# Nanobody substitutions at a site on the kinase RsbW

A surface that mixes oily side chains, charged groups and exposed backbone poses a chemical problem: a binder must cover the nonpolar parts while replacing the water it strips from the polar ones. The serine/threonine-protein kinase RsbW from Nesterenkonia presents such a site where helices meet strands.

Target sequence: MTADGGSRVTLTGAAELDFVDRVLAALDELFEAAGDLTEEDRTFFSLAVSEIITNIVTHSTCVGDAGVTVTADLTVDDGALSARFQDDAVPVTIDLRGAALPEELAESGRGLAIAKMALDQLSHEVNNGHIWTLVRRRR

Starting nanobody (VHH): QLQLVESGGGLVQAGGSMRLSCAASGFTFNDPMGWHRQAPGKQRELVAKIFDEFINYDDSVKGRFTISRDNTKNTVYLQMNSLKVEDTAVYYCAADLAELYDLSPYWGQGTQVTVSS

Predicted structure:
């Protein structure tokens, strides 16, 4: 537990559904440590984190990529809520409108739209796996 | 083909009202849409976003601006009331493609809103 000016936690685990639960539990602990987050910030950031980490885990399962490891870095400070997810899964890229989405990703399109409504920054890059950056400025 | 066409901008006195419209083509219900603005010498900033029942407003416009969406017409509206000189900016319609994993909006051409004192 880091105390000065903010709180941070790092988790590492296999890309499985119980890892999603661990991430959300760690996020709740950060919310309690911060102590003064609005209900709106807690709810929307949790929804965004849940959507993104679930997509990471679900994608690994769907493509049969055994042994995928995910690292989650979660931060709460006075200005923002932040998450960084890094995995070692096989890279995947989605084309704009001109290509059919995999059925699993198409079914999650509403969830990703909700995450985009909740976040001030959402980015994804490929570097020997995937790196996701989520930021919500505190309201 | 993807297209966003803004309309409704112009000159208005402080305290007045104005309604912006954005006609969208090639976007679906799952694509969050919204308005951003850029004042001279400043970076483009979010004004309001809408997806389904979810609506976000920038704090500077809360209570004065209302965003709405008519999915049957594929049109997004921004009702601007109690306008202030600091609301002067080019207003851009924006759509977030639901399939992309980052916040990279598709932009319209923009419409000028000028609020005079």
């Amino acid at each position: 537990m880091t105390a000065d000016g903010g709180s941070r936690v790092t988790l590492t685990g296999a890309a499985e559904l119980d890892f999603v639960d661990r991430v959300l539990a760690a996020l709740d602990e950060l919310f309690e440590a911060a102590g003064d987050l609005t209900e709106e910030d807690r709810t929307f950031f949790s929804l965004a984190v849940s959507e993104i980490i679930t997509n990471i885990v679900t994608h690994s399962t769907c493509v049969g990529d055994a042994g995928v490891t995910v690292t989650a870095d979660l931060t709460v400070d006075d200005g923002a809520l932040s998450a960084r997810f890094q995995d070692d899964a096989v890279p995947v890229t989605i084309d704009l409108r001109g290509a059919a989405l995999p059925e699993e990703l198409a079914e999650s399109g509403r969830g990703l739209a909700i995450a985009k409504m909740a976040l001030d920054q959402l980015s994804h890059e490929v570097n020997n796996g995937h790196i996701w950056t989520l930021v919500r400025r505190r309201r | 083909q993807l297209q966003l066409v803004e309309s409704g901008g112009g000159l208005v006195q402080a305290g007045g009202s104005m309604r912006l419209s954005c006609a969208a083509s090639g976007f679906t219900f799952n694509d969050p849409m919204g308005w951003h603005r850029q004042a001279p010498g400043k970076q483009r900033e979010l004004v309001a976003k809408i997806f389904d029942e979810f609506i976000n407003y920038d704090d500077s416009v809360k209570g004065r601006f209302t965003i709405s969406r008519d999915n049957t017409k594929n049109t997004v509206y921004l009702q601007m009331n109690s306008l202030k000189v600091e609301d002067t900016a080019v207003y851009y319609c924006a759509a977030d493609l639901a399939e992309l994993y980052d916040l990279s909006p598709y932009w319209g051409q923009g419409t000028q809103v000028t609020v005079s004192s």

All structures here are predicted, and each outcome comes from comparing computed interface scores, with nothing measured. Residues are numbered sequentially along each chain, not by an antibody scheme. Each step modifies the template, meaning the best design so far.

1. What does L100→D/L103→I do in the binder's CDR3 loop? The pair is predicted to strengthen binding and enters the template. Position 100 keeps its backbone hydrogen bond to target K116 and now places a negative charge near that lysine. I103 retains the contacts with target K116, Q121 and L122, including a backbone-to-backbone hydrogen bond with L122, and trades D120 for L119. Either charge complementarity or more hydrophobic packing could account for the gain.

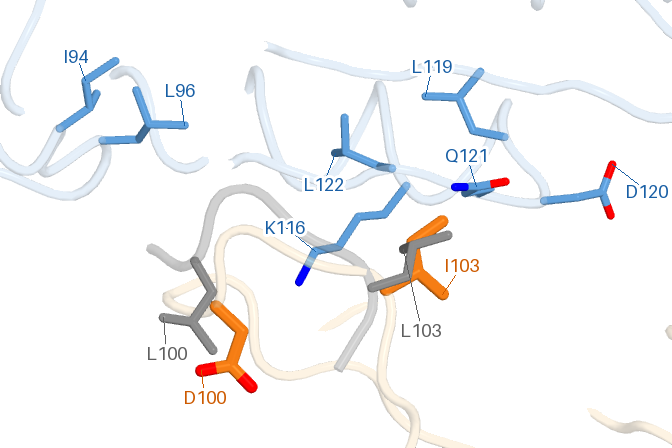
L100→D/L103→I near target K116, L119 and L122, with old side chains gray, new ones orange and target residues blue. Throughout, dashed lines are the polar contacts of just the one model drawn; a bond that most other predictions lack is treated as absent in the text.

2. How does D102→R/I103→N fare in the same loop? It is far inferior by the score. In the template, D102 hydrogen-bonds to target K116 and H124 and rests against S123, while I103 lies along the neighboring target residues. The variant cannot be placed reliably on the target. Reversing a charge and making a hydrophobic side chain polar plausibly disrupt this stretch, though their effects cannot be separated.

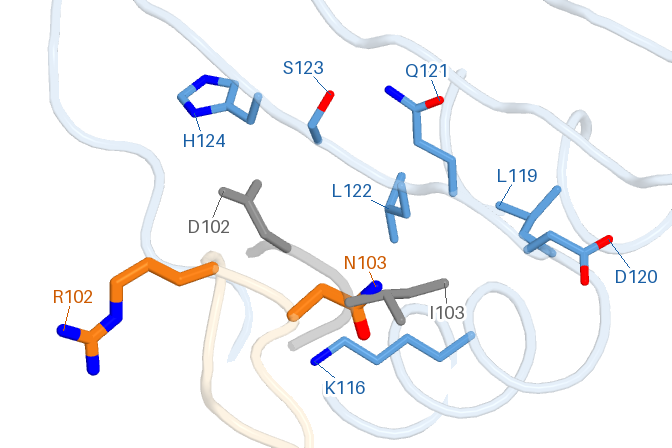
D102→R/I103→N laid onto the template's pose, beside target K116 and L119 through H124.

3. What follows from F54→L in CDR2? The score is essentially unchanged, and the template keeps F54. Phenylalanine touches target L47 and I114, whereas the smaller leucine reaches only I114. The salt bridge from binder E53 to target R110 also disappears, so neither lost contact seems essential here.

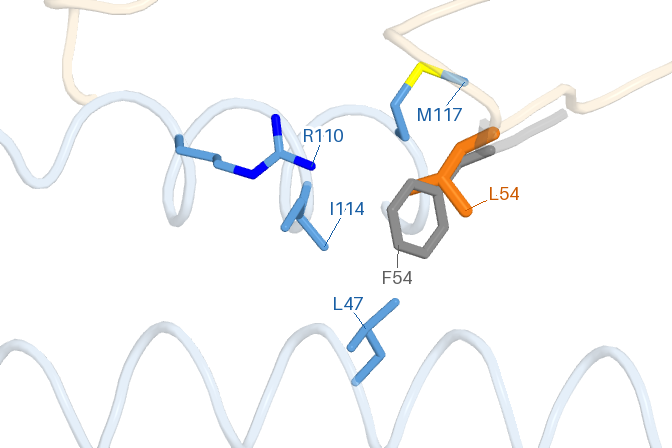
F54→L among target L47, R110, I114 and M117.

4. Where does F54→Y/Y101→E rank? It is superior by the score, and both substitutions are carried forward. Y54 keeps target L47 and I114 and adds M117, covering more of the hydrophobic helical surface. Binder Y101 leans on target W132; glutamate preserves that contact while also touching and hydrogen-bonding to H124. Both changes look chemically useful, but neither is tested alone.

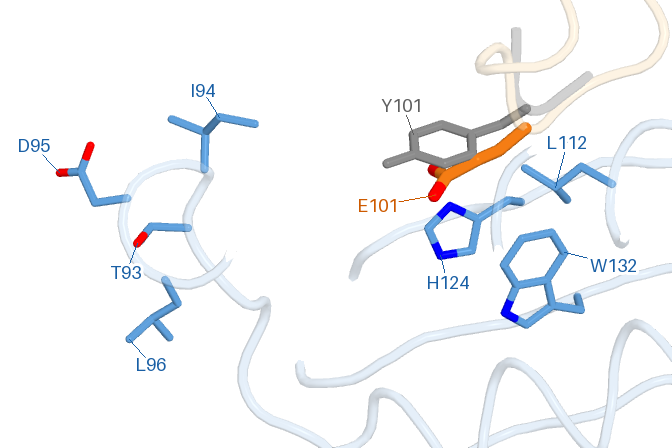
Y101→E near target L112, H124 and W132.

5. What is the effect of D96→Y in CDR3? It is predicted to weaken binding greatly. Tyrosine still touches target K116 but cannot reproduce the aspartate's salt bridge, and the backbone of binder D102 loses its hydrogen bond to the same lysine. The carboxylate probably both offsets the lysine's charge and holds it where the loop's backbone can reach it.

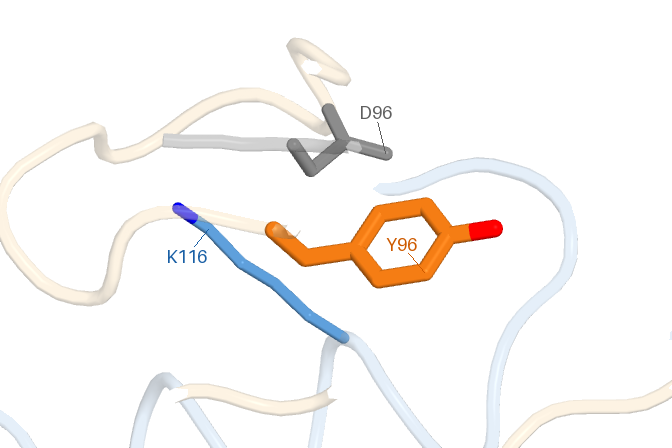
D96→Y beside target K116.

6. How does P32→E/E53→Q, spanning CDR1 and CDR2, compare with the template? By the score it is much inferior. P32 sits against target A113 and K116, whereas glutamate contacts M117 and hydrogen-bonds to its backbone. Neutral Q53 gives up the salt bridge to target R110, and binder D102 loses its bond to K116. The new hydrogen bond apparently cannot repay these losses, although the cost cannot be assigned to one substitution.

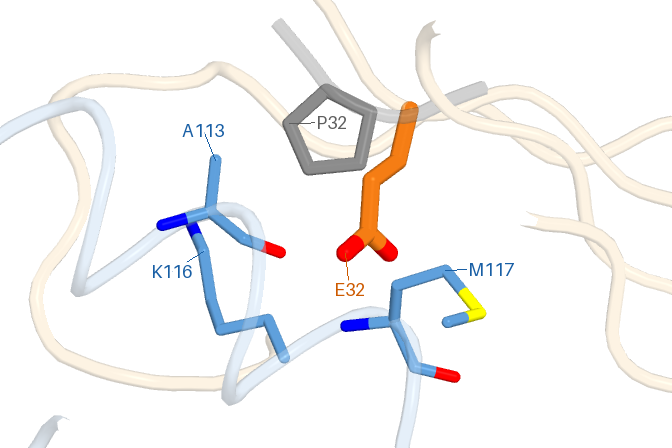
P32→E beside target A113, K116 and M117.

7. What happens with Y54→W? Binding is predicted to weaken, so Y54 stays. Tryptophan keeps target L47 and I114 but exchanges M117 for F44. Elsewhere, binder E99 gains a contact with target L96, while binder K49, N56 and D59 lose theirs with target L119, F44 and R139, respectively. The larger ring may fit only by displacing its neighbors.

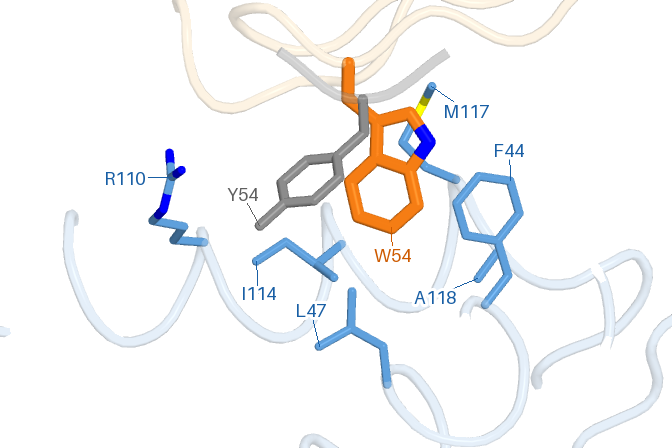
Y54→W among target F44, L47, I114 and M117.

8. What comes of P32→F/D52→Y? The result is far inferior by the score. The template's compact proline contacts target A113 and K116, and its D52 forms a salt bridge with target R110. The variant has no dependable binding geometry, so its contacts cannot be read. Crowding at position 32 and loss of charge at 52 are both reasonable suspects.

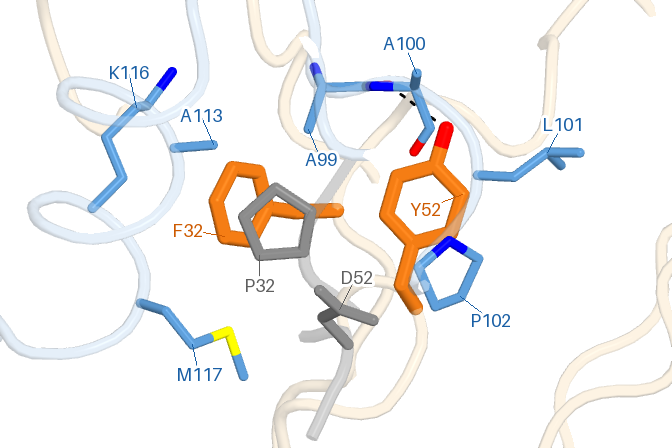
P32→F/D52→Y with target residues including A113, K116 and M117.

9. How does the combination Y54→W/D100→Q perform? It is predicted to weaken binding sharply. Of the tyrosine's partners, target L47, I114 and M117, tryptophan here retains only M117. Q100 keeps the backbone hydrogen bond to target K116. Since Y54→W alone costs less, D100→Q appears to add a penalty in this setting, perhaps by removing negative charge near the lysine.

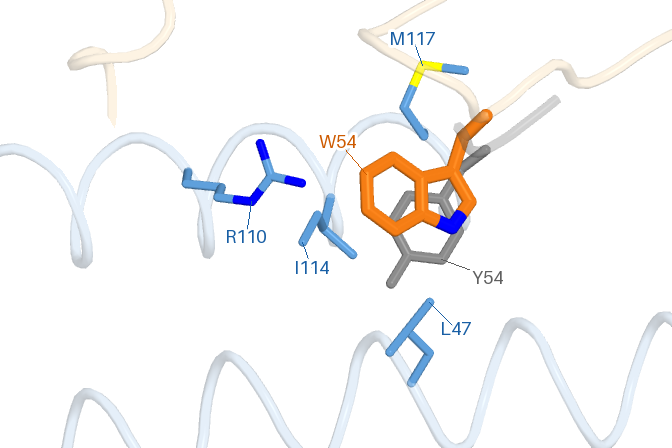
Y54→W near target L47, R110, I114 and M117.

10. What does F51→Y/E53→G do in CDR2? The score stays about level, and the template is retained. Y51 covers the same target residues as phenylalanine: R110, A113, I114 and M117. Glycine forfeits the salt bridge from position 53 to R110. That bridge again looks dispensable, possibly because binder D52 can pair with the same arginine.

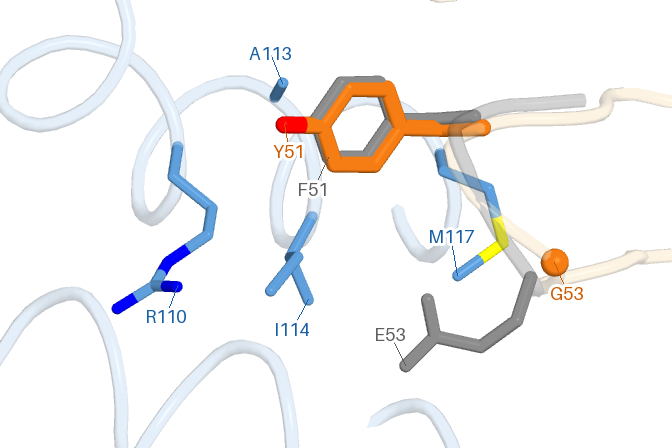
F51→Y/E53→G against target R110, A113, I114 and M117.

11. How does the interface respond to A98→W in CDR3? The variant is markedly inferior by the score. Alanine only grazes target G109, L112, A113 and K116, while tryptophan lies against L112, L122, S123, H124 and W132. Binder P32, D96 and E101 also gain interactions, but K49, N56 and D59 lose their contacts with target L119, F44 and R139. The bulky ring seems to shift the binder, buying new contacts at the expense of more valuable ones.

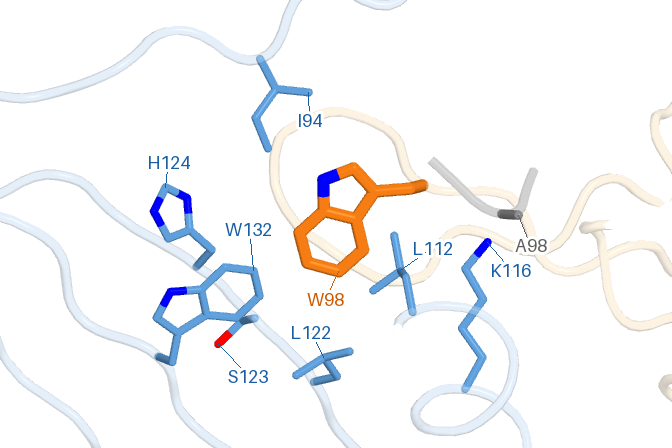
A98→W near target L112, L122, H124 and W132, with the old binder laid onto the new pose.

12. Where does Y54→F/E101→H stand? It is inferior by the score. Without its hydroxyl, residue 54 keeps target I114 but loses L47 and M117, and binder D59 parts from target R139. H101 reproduces the glutamate's hydrogen bond to target H124 and its packing with H124 and W132. Thinner packing is the visible difference, but the missing charge at 101 may matter too.

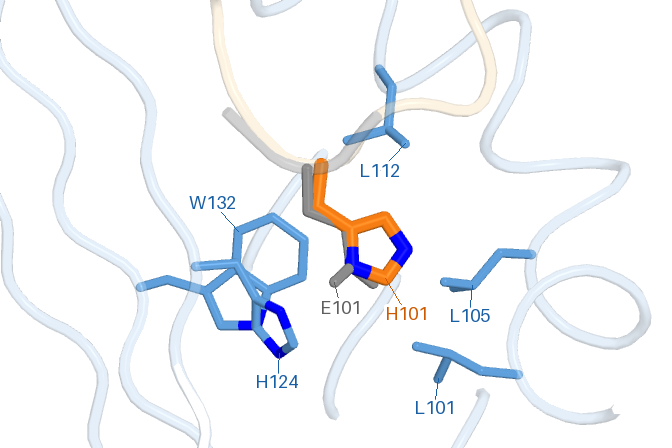
E101→H near target L112, H124 and W132.

13. What is the result of A98→F/E99→L? The pair is predicted to weaken binding substantially. F98 replaces the alanine's light contacts with packing against target L96, L122 and S123, while residue 99 goes from brushing target L112 to brushing target R97. Binder P32 gains target M117, Y54 moves from M117 to F44, and K49 and D59 lose target L119 and R139. The resemblance to step 11 suggests trouble with bulk at 98, though L99 may contribute.

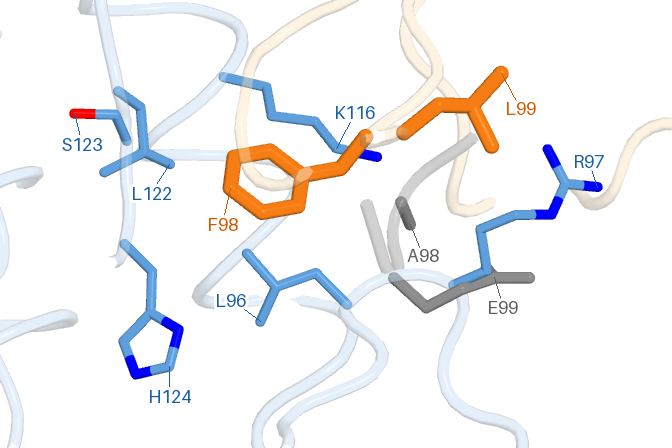
A98→F/E99→L near target L96, R97, L122 and S123, with the old binder laid onto the new pose.

14. What does N56→D do in CDR2? It is predicted to strengthen binding and joins the template. Asparagine touches target F44 and hydrogen-bonds to the backbone of M117. Aspartate keeps F44 and replaces that bond with salt bridges to target R136 and R139, while binder I103 gains a contact with target D120. The likely benefit is a charge that complements the arginines with almost no change in size.

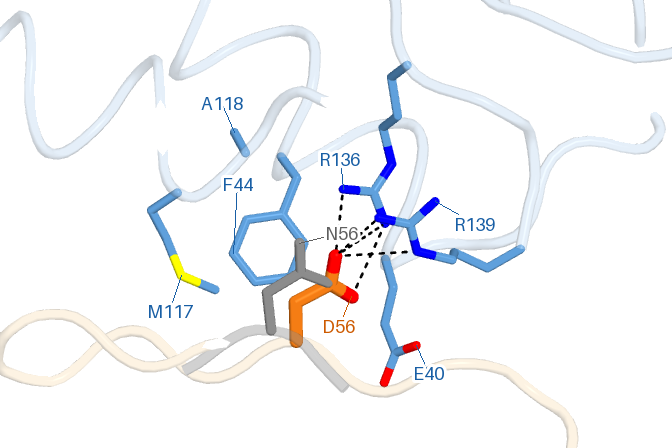
N56→D near target F44, M117, R136 and R139.

15. How does F51→Y/I103→L compare? It is roughly equivalent by the score and is not carried forward. Y51 keeps target A113, I114 and M117 but loses R110. L103 loses target L119 while preserving the other contacts and the backbone hydrogen bond with L122. These conservative changes seem tolerated together, which cautions against crediting step 1 to isoleucine alone.

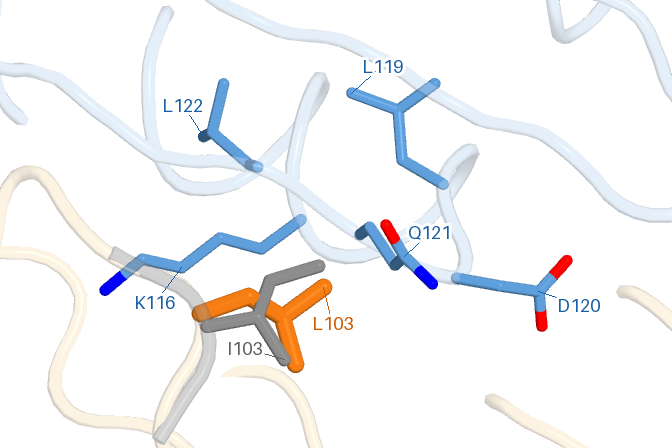
I103→L beside target K116 and L119 through L122.

16. What follows from K49→G in CDR2? It is predicted to weaken binding severely. K49 lies against target M117 and donates hydrogen bonds to the backbone of target K116 and L119. Glycine has no side chain to do either job, and no trustworthy arrangement of the complex emerges. The lysine probably anchors the binder at the end of the target helix.

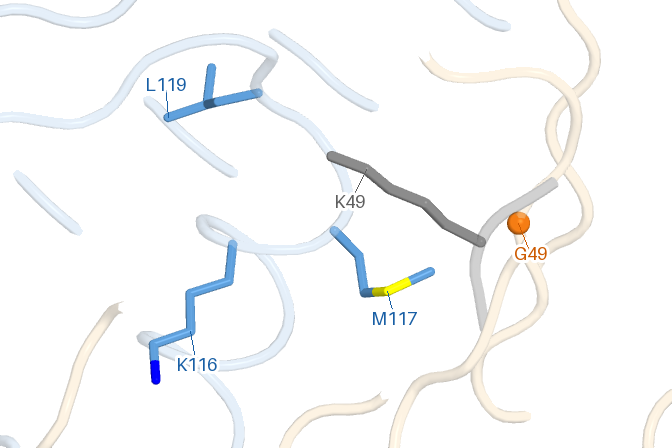
K49→G beside target K116, M117 and L119.

The best design overall is the template from step 14. It carries F54→Y/N56→D/L100→D/Y101→E/L103→I, is far superior to the start by the score, and has a confidently modelled interface.

Final sequence: QLQLVESGGGLVQAGGSMRLSCAASGFTFNDPMGWHRQAPGKQRELVAKIFDEYIDYDDSVKGRFTISRDNTKNTVYLQMNSLKVEDTAVYYCAADLAEDEDISPYWGQGTQVTVSS

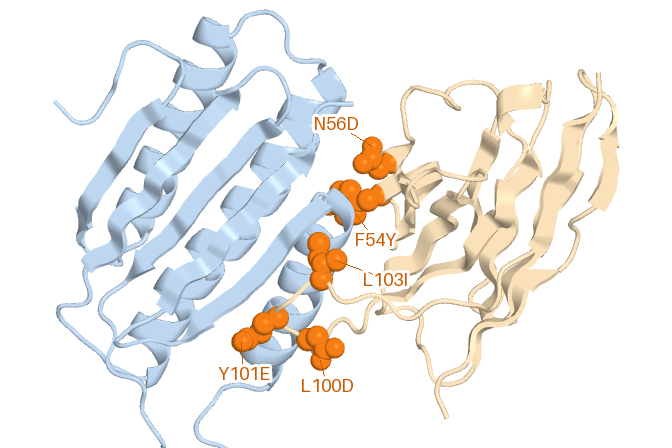
The final complex, with the target pale blue, the binder pale orange and side chains that differ from the start as orange spheres.

The predictions favor a binder that surrounds target K116, with an aspartate at 96 for the salt bridge, backbone hydrogen bonds from 97, 100 and 102, and a lysine at 49 to reach the target backbone. Along the target strand, they favor a branched hydrophobic residue at 103, with acidic residues at 100 to 102, although the evidence for these comes from paired substitutions.

On the helices, the preferred design puts aromatic rings at 51 and 54 over target I114 and M117, with tyrosine at 54, and keeps a compact proline at 32. Carboxylates meet the target arginines: binder D52 pairs with R110, and D56 with R136 and R139, while the acid at 53 appears optional. The predictions disfavor tryptophan at 54, variants with large rings at 32 or 98, and removal of K49 or D96. Extra packing is unlikely to help if it disturbs these polar anchors.